The starting design is a 73-residue minibinder modelled against a single-stranded DNA-binding protein from Acidovorax. Its fourth strand and its helix lie against the target's strands, while its loops reach the target's loops.

Target: MSAPAWGMPMFDVLLSGRLRGGAQLRTASNGSPFATFRLAAASKTGESLLCSCVSFSQSVIDVVKELGDGDSLAVSGEAAISTWHGQDGVARLGLDVTAYAVLSAYHVGRKRAPAATAASRAGAQQ

Starting design: MSFEEFKIDEVKKEGNIIIIFASSGKVSLEIDVFPDGFIMPFPSFEAKSNEEAIEYFREARRVAREVVKEYLN

The two are predicted to dock like this:
Amino acid sequence: MSAPAWGMPMFDVLLSGRLRGGAQLRTASNGSPFATFRLAAASKTGESLLCSCVSFSQSVIDVVKELGDGDSLAVSGEAAISTWHGQDGVARLGLDVTAYAVLSAYHVGRKRAPAATAASRAGAQQ
Amino acid sequence: MSFEEFKIDEVKKEGNIIIIFASSGKVSLEIDVFPDGFIMPFPSFEAKSNEEAIEYFREARRVAREVVKEYLN
């Protein structure tokens, strides 16, 4: 018996986490650029909620193309709850996200100024 | 798009990522399956607008999960 045709429940989210790998930039067949990225939202117990993200919004694309693995990102968008199967066949809950805006982004682990201007000053410092 | 219309054409393994290529008539779908459970679909569809592309991507996500679930058992 086939399942009834359910509309996938969608809800608005404000969502934050850490990137798993970098964003992938692709072009749809109509020439529109889009980005995909994987976001892991950690719980207090250490388990991650896996968020498969896509965005066709240029403001999101411009930000995520500069981020990398482990960087911090918060977005607003729509989400649906989904069940994902890992390579081990185990079902896990996750979110399918369409991101419309970036709320914040940080490069994690970057505390120094790597620019040449900062380097010229750093040579004289205590 | 419905799950019954997609056939797996090829499966590759690149490092620890499984890549499944599936198709249904004029639509093809690349599905990247990551070891931590992420699934990322890449449909090859024609869309007239970003809104239409978003809708196709939602459907591609649903199809991809069913294809992966069937493949992995």
């Amino acid at each position: 018996m086939s399942a009834p045709a359910w509309g996938m429940p969608m809800f608005d989210v404000l969502l934050s986490g850490r990137l798993r790998g970098g964003a992938q930039l692709r072009t749809a067949s109509n020439g529109s650029p889009f980005a995909t990225f994987r976001l892991a939202a950690a719980s207090k117990t250490g388990e991650s909620l896996l968020c498969s993200c896509v965005s066709f919004s240029q403001s999101v694309i411009d930000v995520v193309k500069e981020l990398g693995d482990g960087d911090s990102l918060a977005v607003s968008g729509e989400a649906a709850i989904s069940t994902w199967h890992g390579q081990d066949g185990v079902a896990r809950l996750g979110l399918d996200v369409t991101a419309y805006a970036v709320l914040s982004a940080y490069h994690v682990g970057r505390k120094r100024a790597p620019a040449a201007t900062a380097a010229s000053r750093a040579g004289a410092q205590q | 798009m419905s799950f019954e219309e997609f056939k797996i054409d090829e499966v590759k393994k690149e490092g620890n990522i499984i890549i499944i290529f599936a198709s249904s008539g004029k639509v093809s779908l690349e599905i990247d399956v990551f070891p931590d459970g992420f699934i990322m679909p890449f449909p090859s569809f024609e869309a007239k607008s970003n809104e239409e592309a978003i809708e196709y991507f939602r459907e591609a996500r649903r199809v991809a999960r069913e294809v992966v679930k069937e493949y992995l058992n």

A prediction model supplies every structure and outcome here, and nothing is measured in the lab. Each trial mutates the incumbent, the best binder so far, and is judged against it. Mutations always belong to the binder, and the residues they contact belong to the target.

## Trial 1

Binder strand residues F34 and F38 both touch target R38, with F38 also covering R20, L50, C51, S52 and W84. Helix residue R61 pairs with target D96 and hydrogen-bonds to the S52 and V97 backbone. Are F34D, F38Y and R61Y together likely to strengthen binding?

Prediction: No, they probably weaken it greatly. No reliable bound structure emerges, and the loss cannot be assigned to any one mutation.

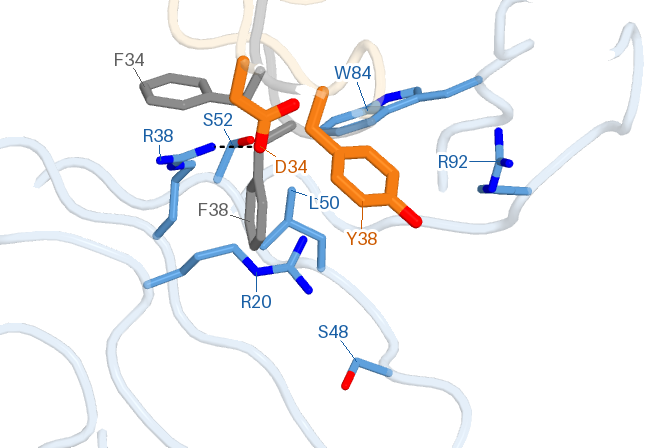
F38Y and F34D near target R20, R38, L50 and W84, with old side chains in gray, new ones in orange and target residues in blue. Here and below, any dashes link polar atoms that lie close in one sampled model; a bond that most other predictions lack is treated as absent in the text.

## Trial 2

The backbone of binder loop residue N16 hydrogen-bonds to target Q87, while F38 and R61 sit as before. True or false: would N16Q, F38W and R61I cost the binder some binding?

Prediction: True, much is lost, and the model cannot place the binder confidently. Tryptophan may crowd position 38, but its effect is not isolated.

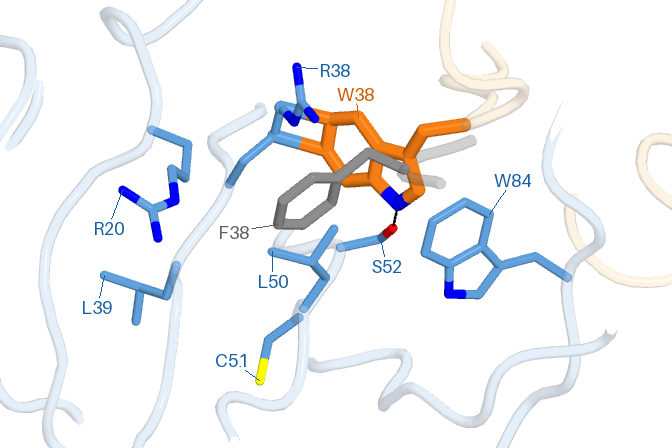
F38W beside target R20, R38, L50 and W84.

## Trial 3

F38T shrinks the same broadly packed strand residue. V68A and K69E alter helix residues that respectively graze and rest on target H85. How does this variant compare with the incumbent?

Prediction: It probably outperforms it, and all three mutations carry forward. T38 touches target R38 and L50, A68 has no lasting contact, and E69 meets W84 and H85, hydrogen-bonding to the latter's backbone. Binder F45 also gains target F34. Less crowding and the new hydrogen bond could both help, so the credit is shared.

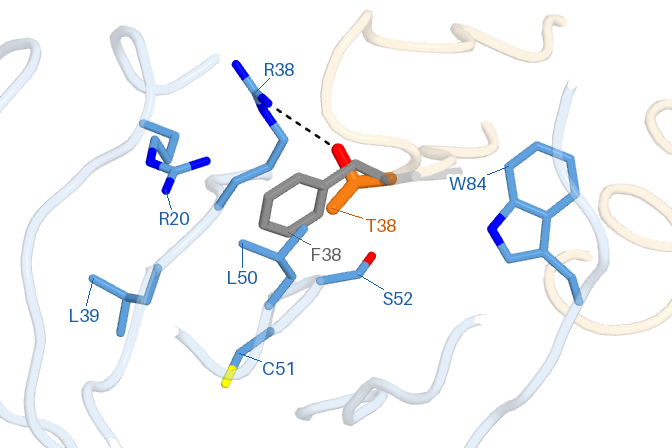
F38T with target R20, R38, L50 and W84.

## Trial 4

In the binder's loops, D36 forms salt bridges with target R20 and R38 and touches L50, while E46 brushes S29 and N30. E69 holds W84 and H85. How is binding affected by D36E, E46F and E69Y?

Prediction: Negatively. F46 engages target S29, and a few contacts appear elsewhere, but E36 loses R20, and Y69 gives up W84 and the hydrogen bond to H85. These losses may outweigh the gains.

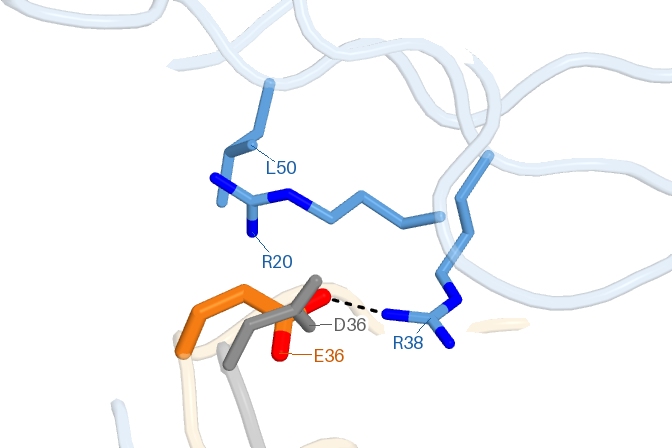
D36E near target R20, R38 and L50.

## Trial 5

Binder A53, in the helix, lies against target F56. Would A53N make a stronger or a weaker candidate?

Prediction: Stronger, it seems, and N53 joins the incumbent. It still touches F56, so the contacts do not explain the gain. A modestly larger polar side chain may suit this spot.

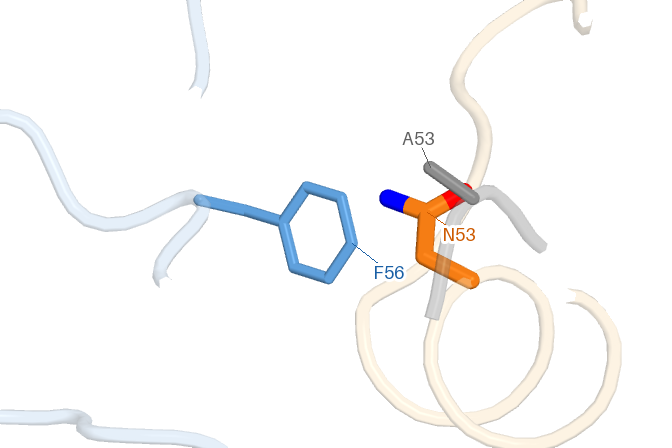
A53N next to target F56.

## Trial 6

Binder strand residue D32 pairs with target R121, while helix residues N53 and F57 touch F56 and V54 respectively. Is a variant with D32Y, N53L and F57L likely to gain or lose affinity?

Prediction: Likely to lose a great deal, with no dependable docking. It removes a charge, an amide and an aromatic ring at once, and any of these could matter.

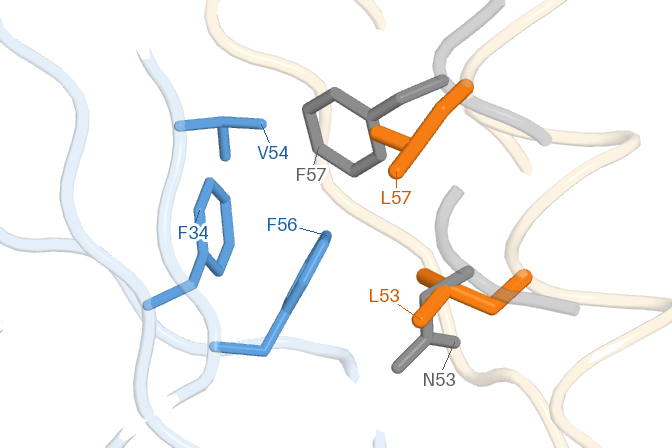
F57L and N53L, laid onto the earlier design's pose, near target F34, V54 and F56.

## Trial 7

Binder R62 is a helix residue with no consistent target contact. Is R62I likely to strengthen binding?

Prediction: No, it is probably neutral, and R62 stays. Isoleucine finds no regular partner either, which suggests that this position contributes little.

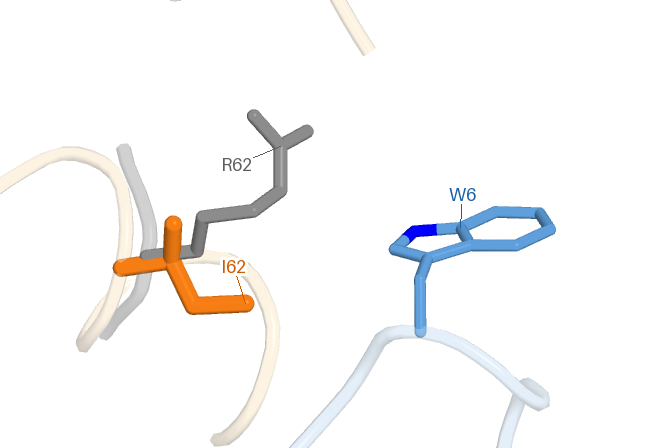
R62I with target W6.

## Trial 8

N53F puts an aromatic ring where the binder's asparagine meets target F56. True or false: would it cost some binding?

Prediction: True, binding is lost. F53 keeps F56 and adds target A28, so extra contact is no guarantee of improvement. Since asparagine outranks both alanine and phenylalanine, the site may prefer moderate size and polarity.

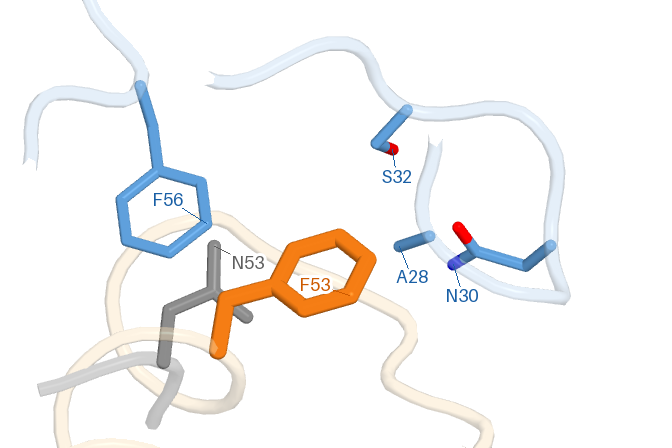
N53F among target A28, N30, S32 and F56.

## Trial 9

Binder M40, on the fourth strand, rests on target T36 and S52. How does M40I compare with the incumbent?

Prediction: It probably matches it, and M40 is retained. I40 keeps T36 and trades S52 for R38, apparently an even exchange for a hydrophobic residue well suited to strands.

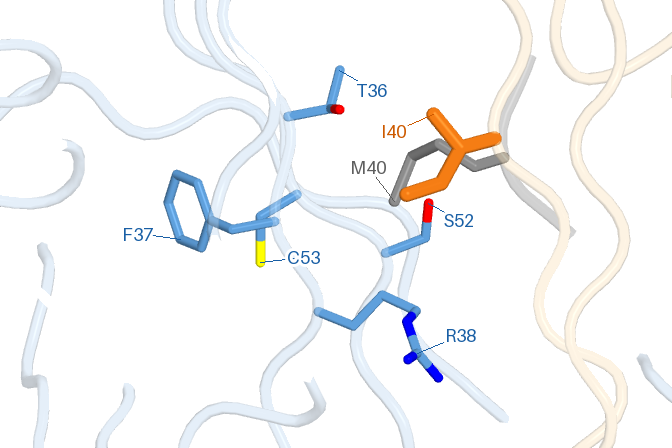
M40I near target T36, R38 and S52.

## Trial 10

The binder's helix residue R61 forms a salt bridge with target D96, lies against D96 and S52, and hydrogen-bonds to S52 and the V97 backbone. How is binding affected by R61W?

Prediction: Positively, and W61 enters the incumbent. It keeps a hydrogen bond to S52 and spreads over target S52, C53, V54, D96 and V97. A broad ring that can also donate a hydrogen bond seems to more than repay the lost salt bridge.

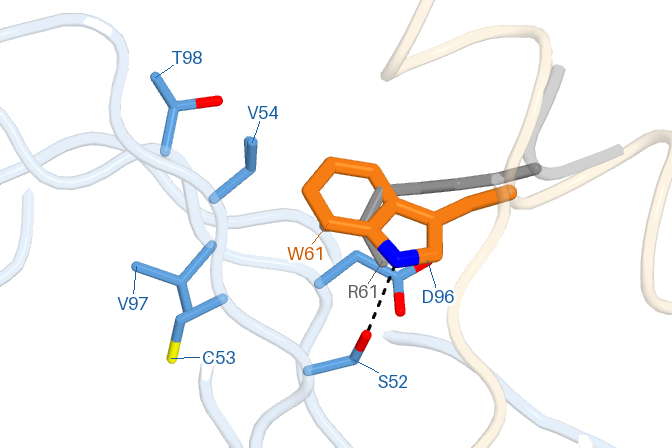
R61W against target S52, C53, V54, D96 and V97.

## Trial 11

The backbone of binder loop residue A47 hydrogen-bonds to target N30. In the helix, I54 touches target F56, T98 and Y100, and F57 touches target F34, T36, V54 and F56. Would A47E, I54H and F57A make a stronger or a weaker candidate?

Prediction: Much weaker, it seems. The binder shifts, leaving E47 skimming target N30 and S32, H54 on M10, and A57 without a stable partner. Binder N50 and N53 lose their hydrogen bonds to S32 and N30. Stripping hydrophobic bulk from the helix plausibly unseats it, though the mutations are not separated.

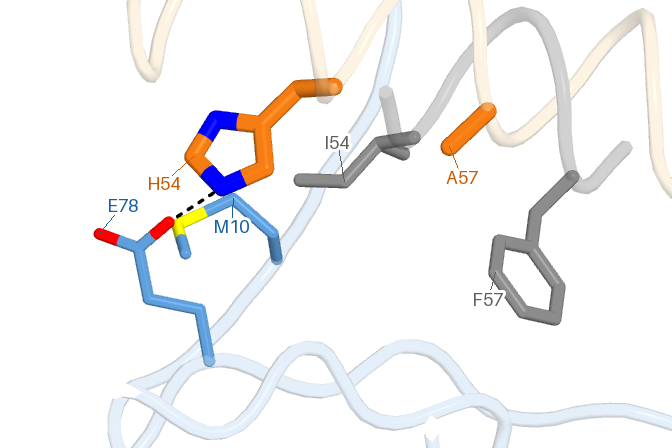
I54H and F57A near target M10 and E78, with the old binder laid onto the new pose.

## Trial 12

The binder's F34, on its third strand, lies against target R38. Is F34M likely to gain or lose affinity?

Prediction: Likely to lose a lot. M34 only brushes target Q24 and R38. Binder D32 gains a salt bridge to R26, but T38 loses its hydrogen bond to R38, and W61 loses C53. A flat ring may support the arginine in a way that a flexible chain cannot.

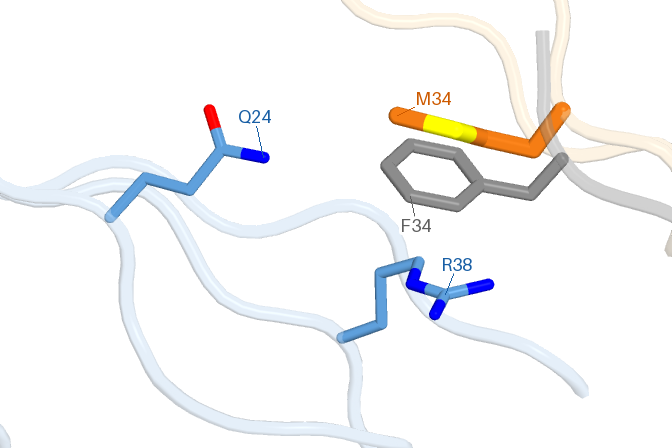
F34M beside target Q24 and R38.

## Trial 13

Binder helix residue R65 pairs with target D96, hydrogen-bonds to S82 and lies on W84. Is R65L likely to strengthen binding?

Prediction: No, it probably weakens it sharply, and the complex becomes uncertain. Leucine can form neither the salt bridge nor the hydrogen bond, which suggests that this site needs arginine's charge and reach.

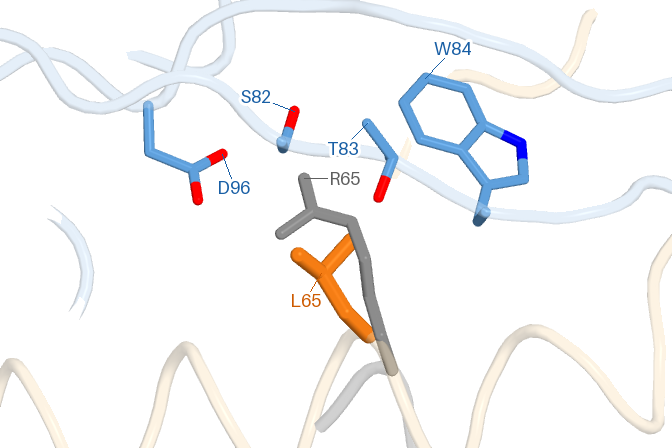
R65L, laid onto the earlier design's pose, near target S82, W84 and D96.

## Trial 14

F34E replaces the binder's ring against target R38 with an acid. True or false: would it cost some binding?

Prediction: True, and the loss is large. E34 touches R38 and forms a salt bridge with it, and binder D32 pairs with R26. However, W61 loses its hydrogen bond to target S52, and L72 leaves W84. As with methionine, the missing ring seems to matter, and charge pairing does not compensate.

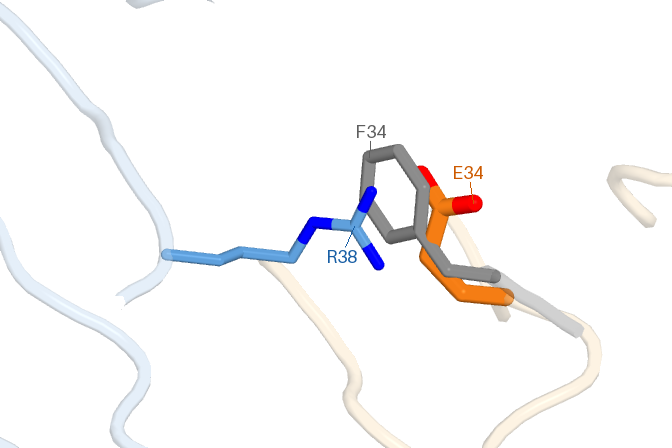
F34E facing target R38.

## Trial 15

Binder strand residue F42 covers target R26, F34 and T36. In the helix, R58 touches M10 and pairs with E78, while R62 grazes W6. How does a variant with F42H, R58E and R62M compare with the incumbent?

Prediction: It probably underperforms by a wide margin. H42 keeps R26 and hydrogen-bonds to T36 but loses target F34. E58 keeps only M10, and M62 settles on W6. Binder F57 and W61 lose F56 and C53 respectively. Thinner aromatic packing and a like charge near E78 are both plausible causes.

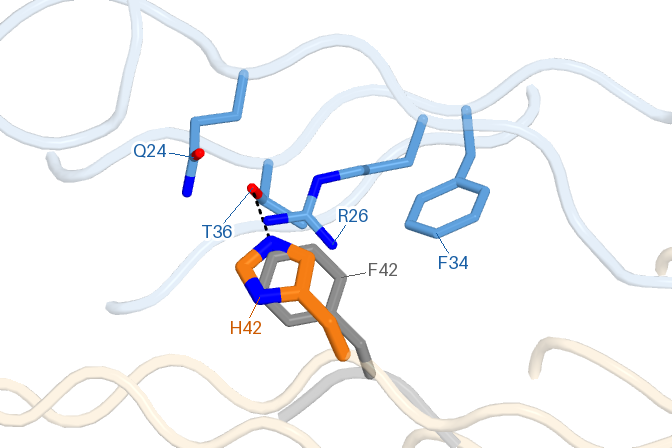
F42H with target Q24, R26, F34 and T36.

## Trial 16

Binder F57 reaches from the helix to target F34, T36, V54 and F56. How is binding affected by F57I?

Prediction: Very negatively, with no trustworthy placement of the binder. Isoleucine is hydrophobic but probably cannot fill the ring's space. This fits the large losses of the variants containing L57 and A57.

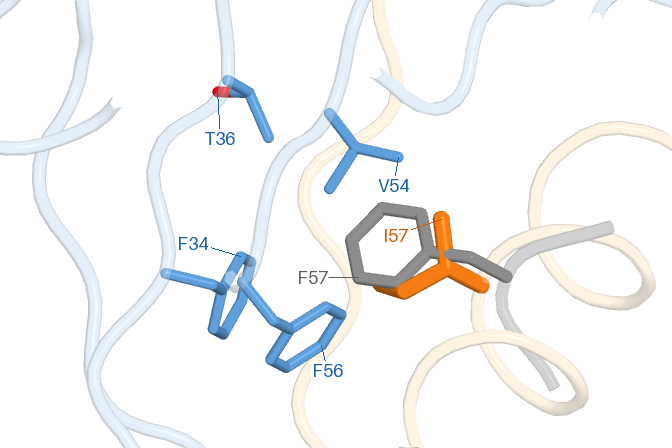
F57I, with target F34, T36, V54 and F56.

## Trial 17

Binder loop residue E46 and helix residues R62 and Y71 make only glancing contact with target S29, W6 and Q87 respectively. Would E46R, R62Q and Y71R make a stronger or a weaker candidate?

Prediction: Weaker, it seems. R46 still brushes S29, while Q62 and R71 have no persistent partners. Binder L72 loses target W84 as N73 gains G86. These small changes do not clearly explain the decline.

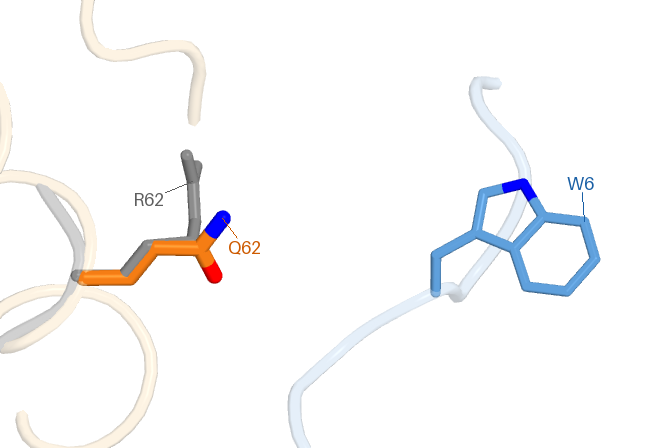
R62Q with target W6.

## Trial 18

M40L alters the binder strand residue resting on target T36 and S52. Is it likely to gain or lose affinity?

Prediction: Likely to lose affinity. L40 keeps both partners and adds target R38, so the contacts offer no explanation. Because isoleucine is tolerated, the position of the side-chain branch may matter more than hydrophobicity alone.

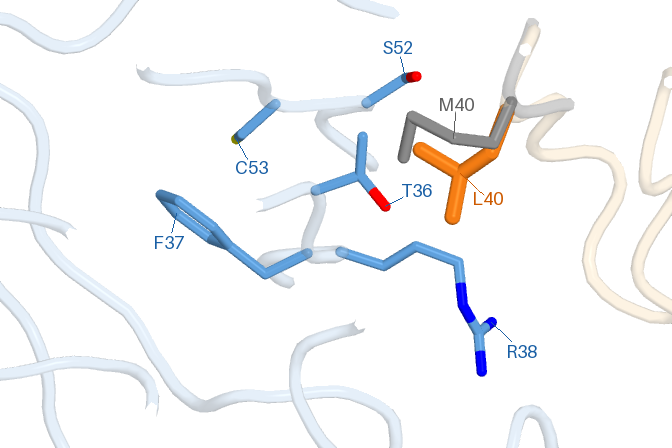
M40L near target T36, R38 and S52.

## Trial 19

Binder W61 hydrogen-bonds to target S52 and covers S52, C53, V54, D96 and V97. Is W61H likely to strengthen binding?

Prediction: No, it probably weakens it. H61 touches only D96. Binder F42 and F45 gain contacts, but T38 loses target R38, and N50 loses S32 and F56. The smaller ring appears unable to span this patch.

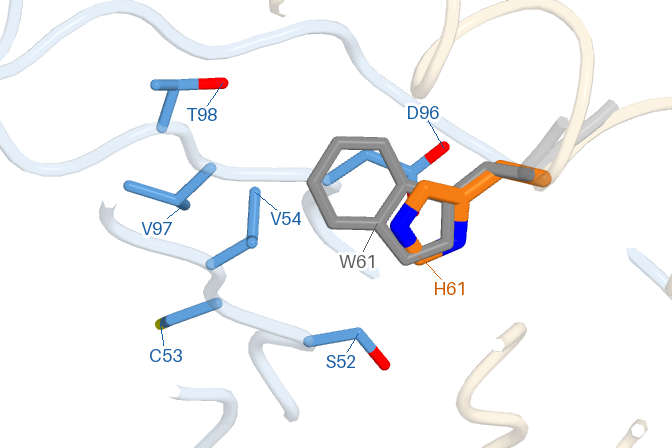
W61H near target S52, V54, D96 and V97.

## What the predictions favor

The best design overall is the incumbent from trial 10, carrying F38T, A53N, R61W, V68A and K69E. Its interface is modelled with confidence, and it is predicted to bind far better than the starting design.

Final design: MSFEEFKIDEVKKEGNIIIIFASSGKVSLEIDVFPDGTIMPFPSFEAKSNEENIEYFREAWRVAREVAEEYLN

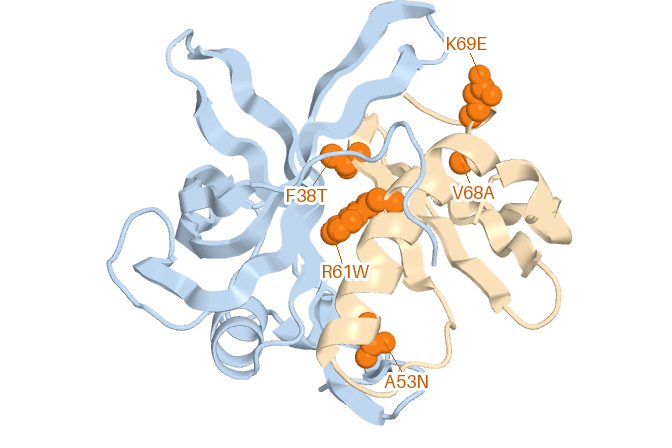
The whole final complex, with the target in pale blue, the binder in pale orange and side chains that differ from the start as orange spheres.

The predictions favor a binder helix with large aromatic residues at its center: F57 against target F34, T36, V54 and F56, and W61 across S52, C53, V54, D96 and V97. They also favor arginine at binder position 65, meeting target S82, W84 and D96, and asparagine at 53, beside F56 and N30.

On the binder's strands, they favor phenylalanine at 34 against target R38, and methionine or isoleucine at 40 over T36. Binder T38 and E69 arrive together with A68, so their individual value is uncertain. Binder D36, F42, I54 and R58 look worth keeping, though each is changed only in combination. Position 62 tolerates isoleucine.

The predictions argue against replacing the rings at binder positions 34 and 57 with nonaromatic side chains, and against phenylalanine at 53, histidine at 61, or leucine at 40 or 65. On this target, side-chain shape appears to count for more than simply adding a contact or a salt bridge.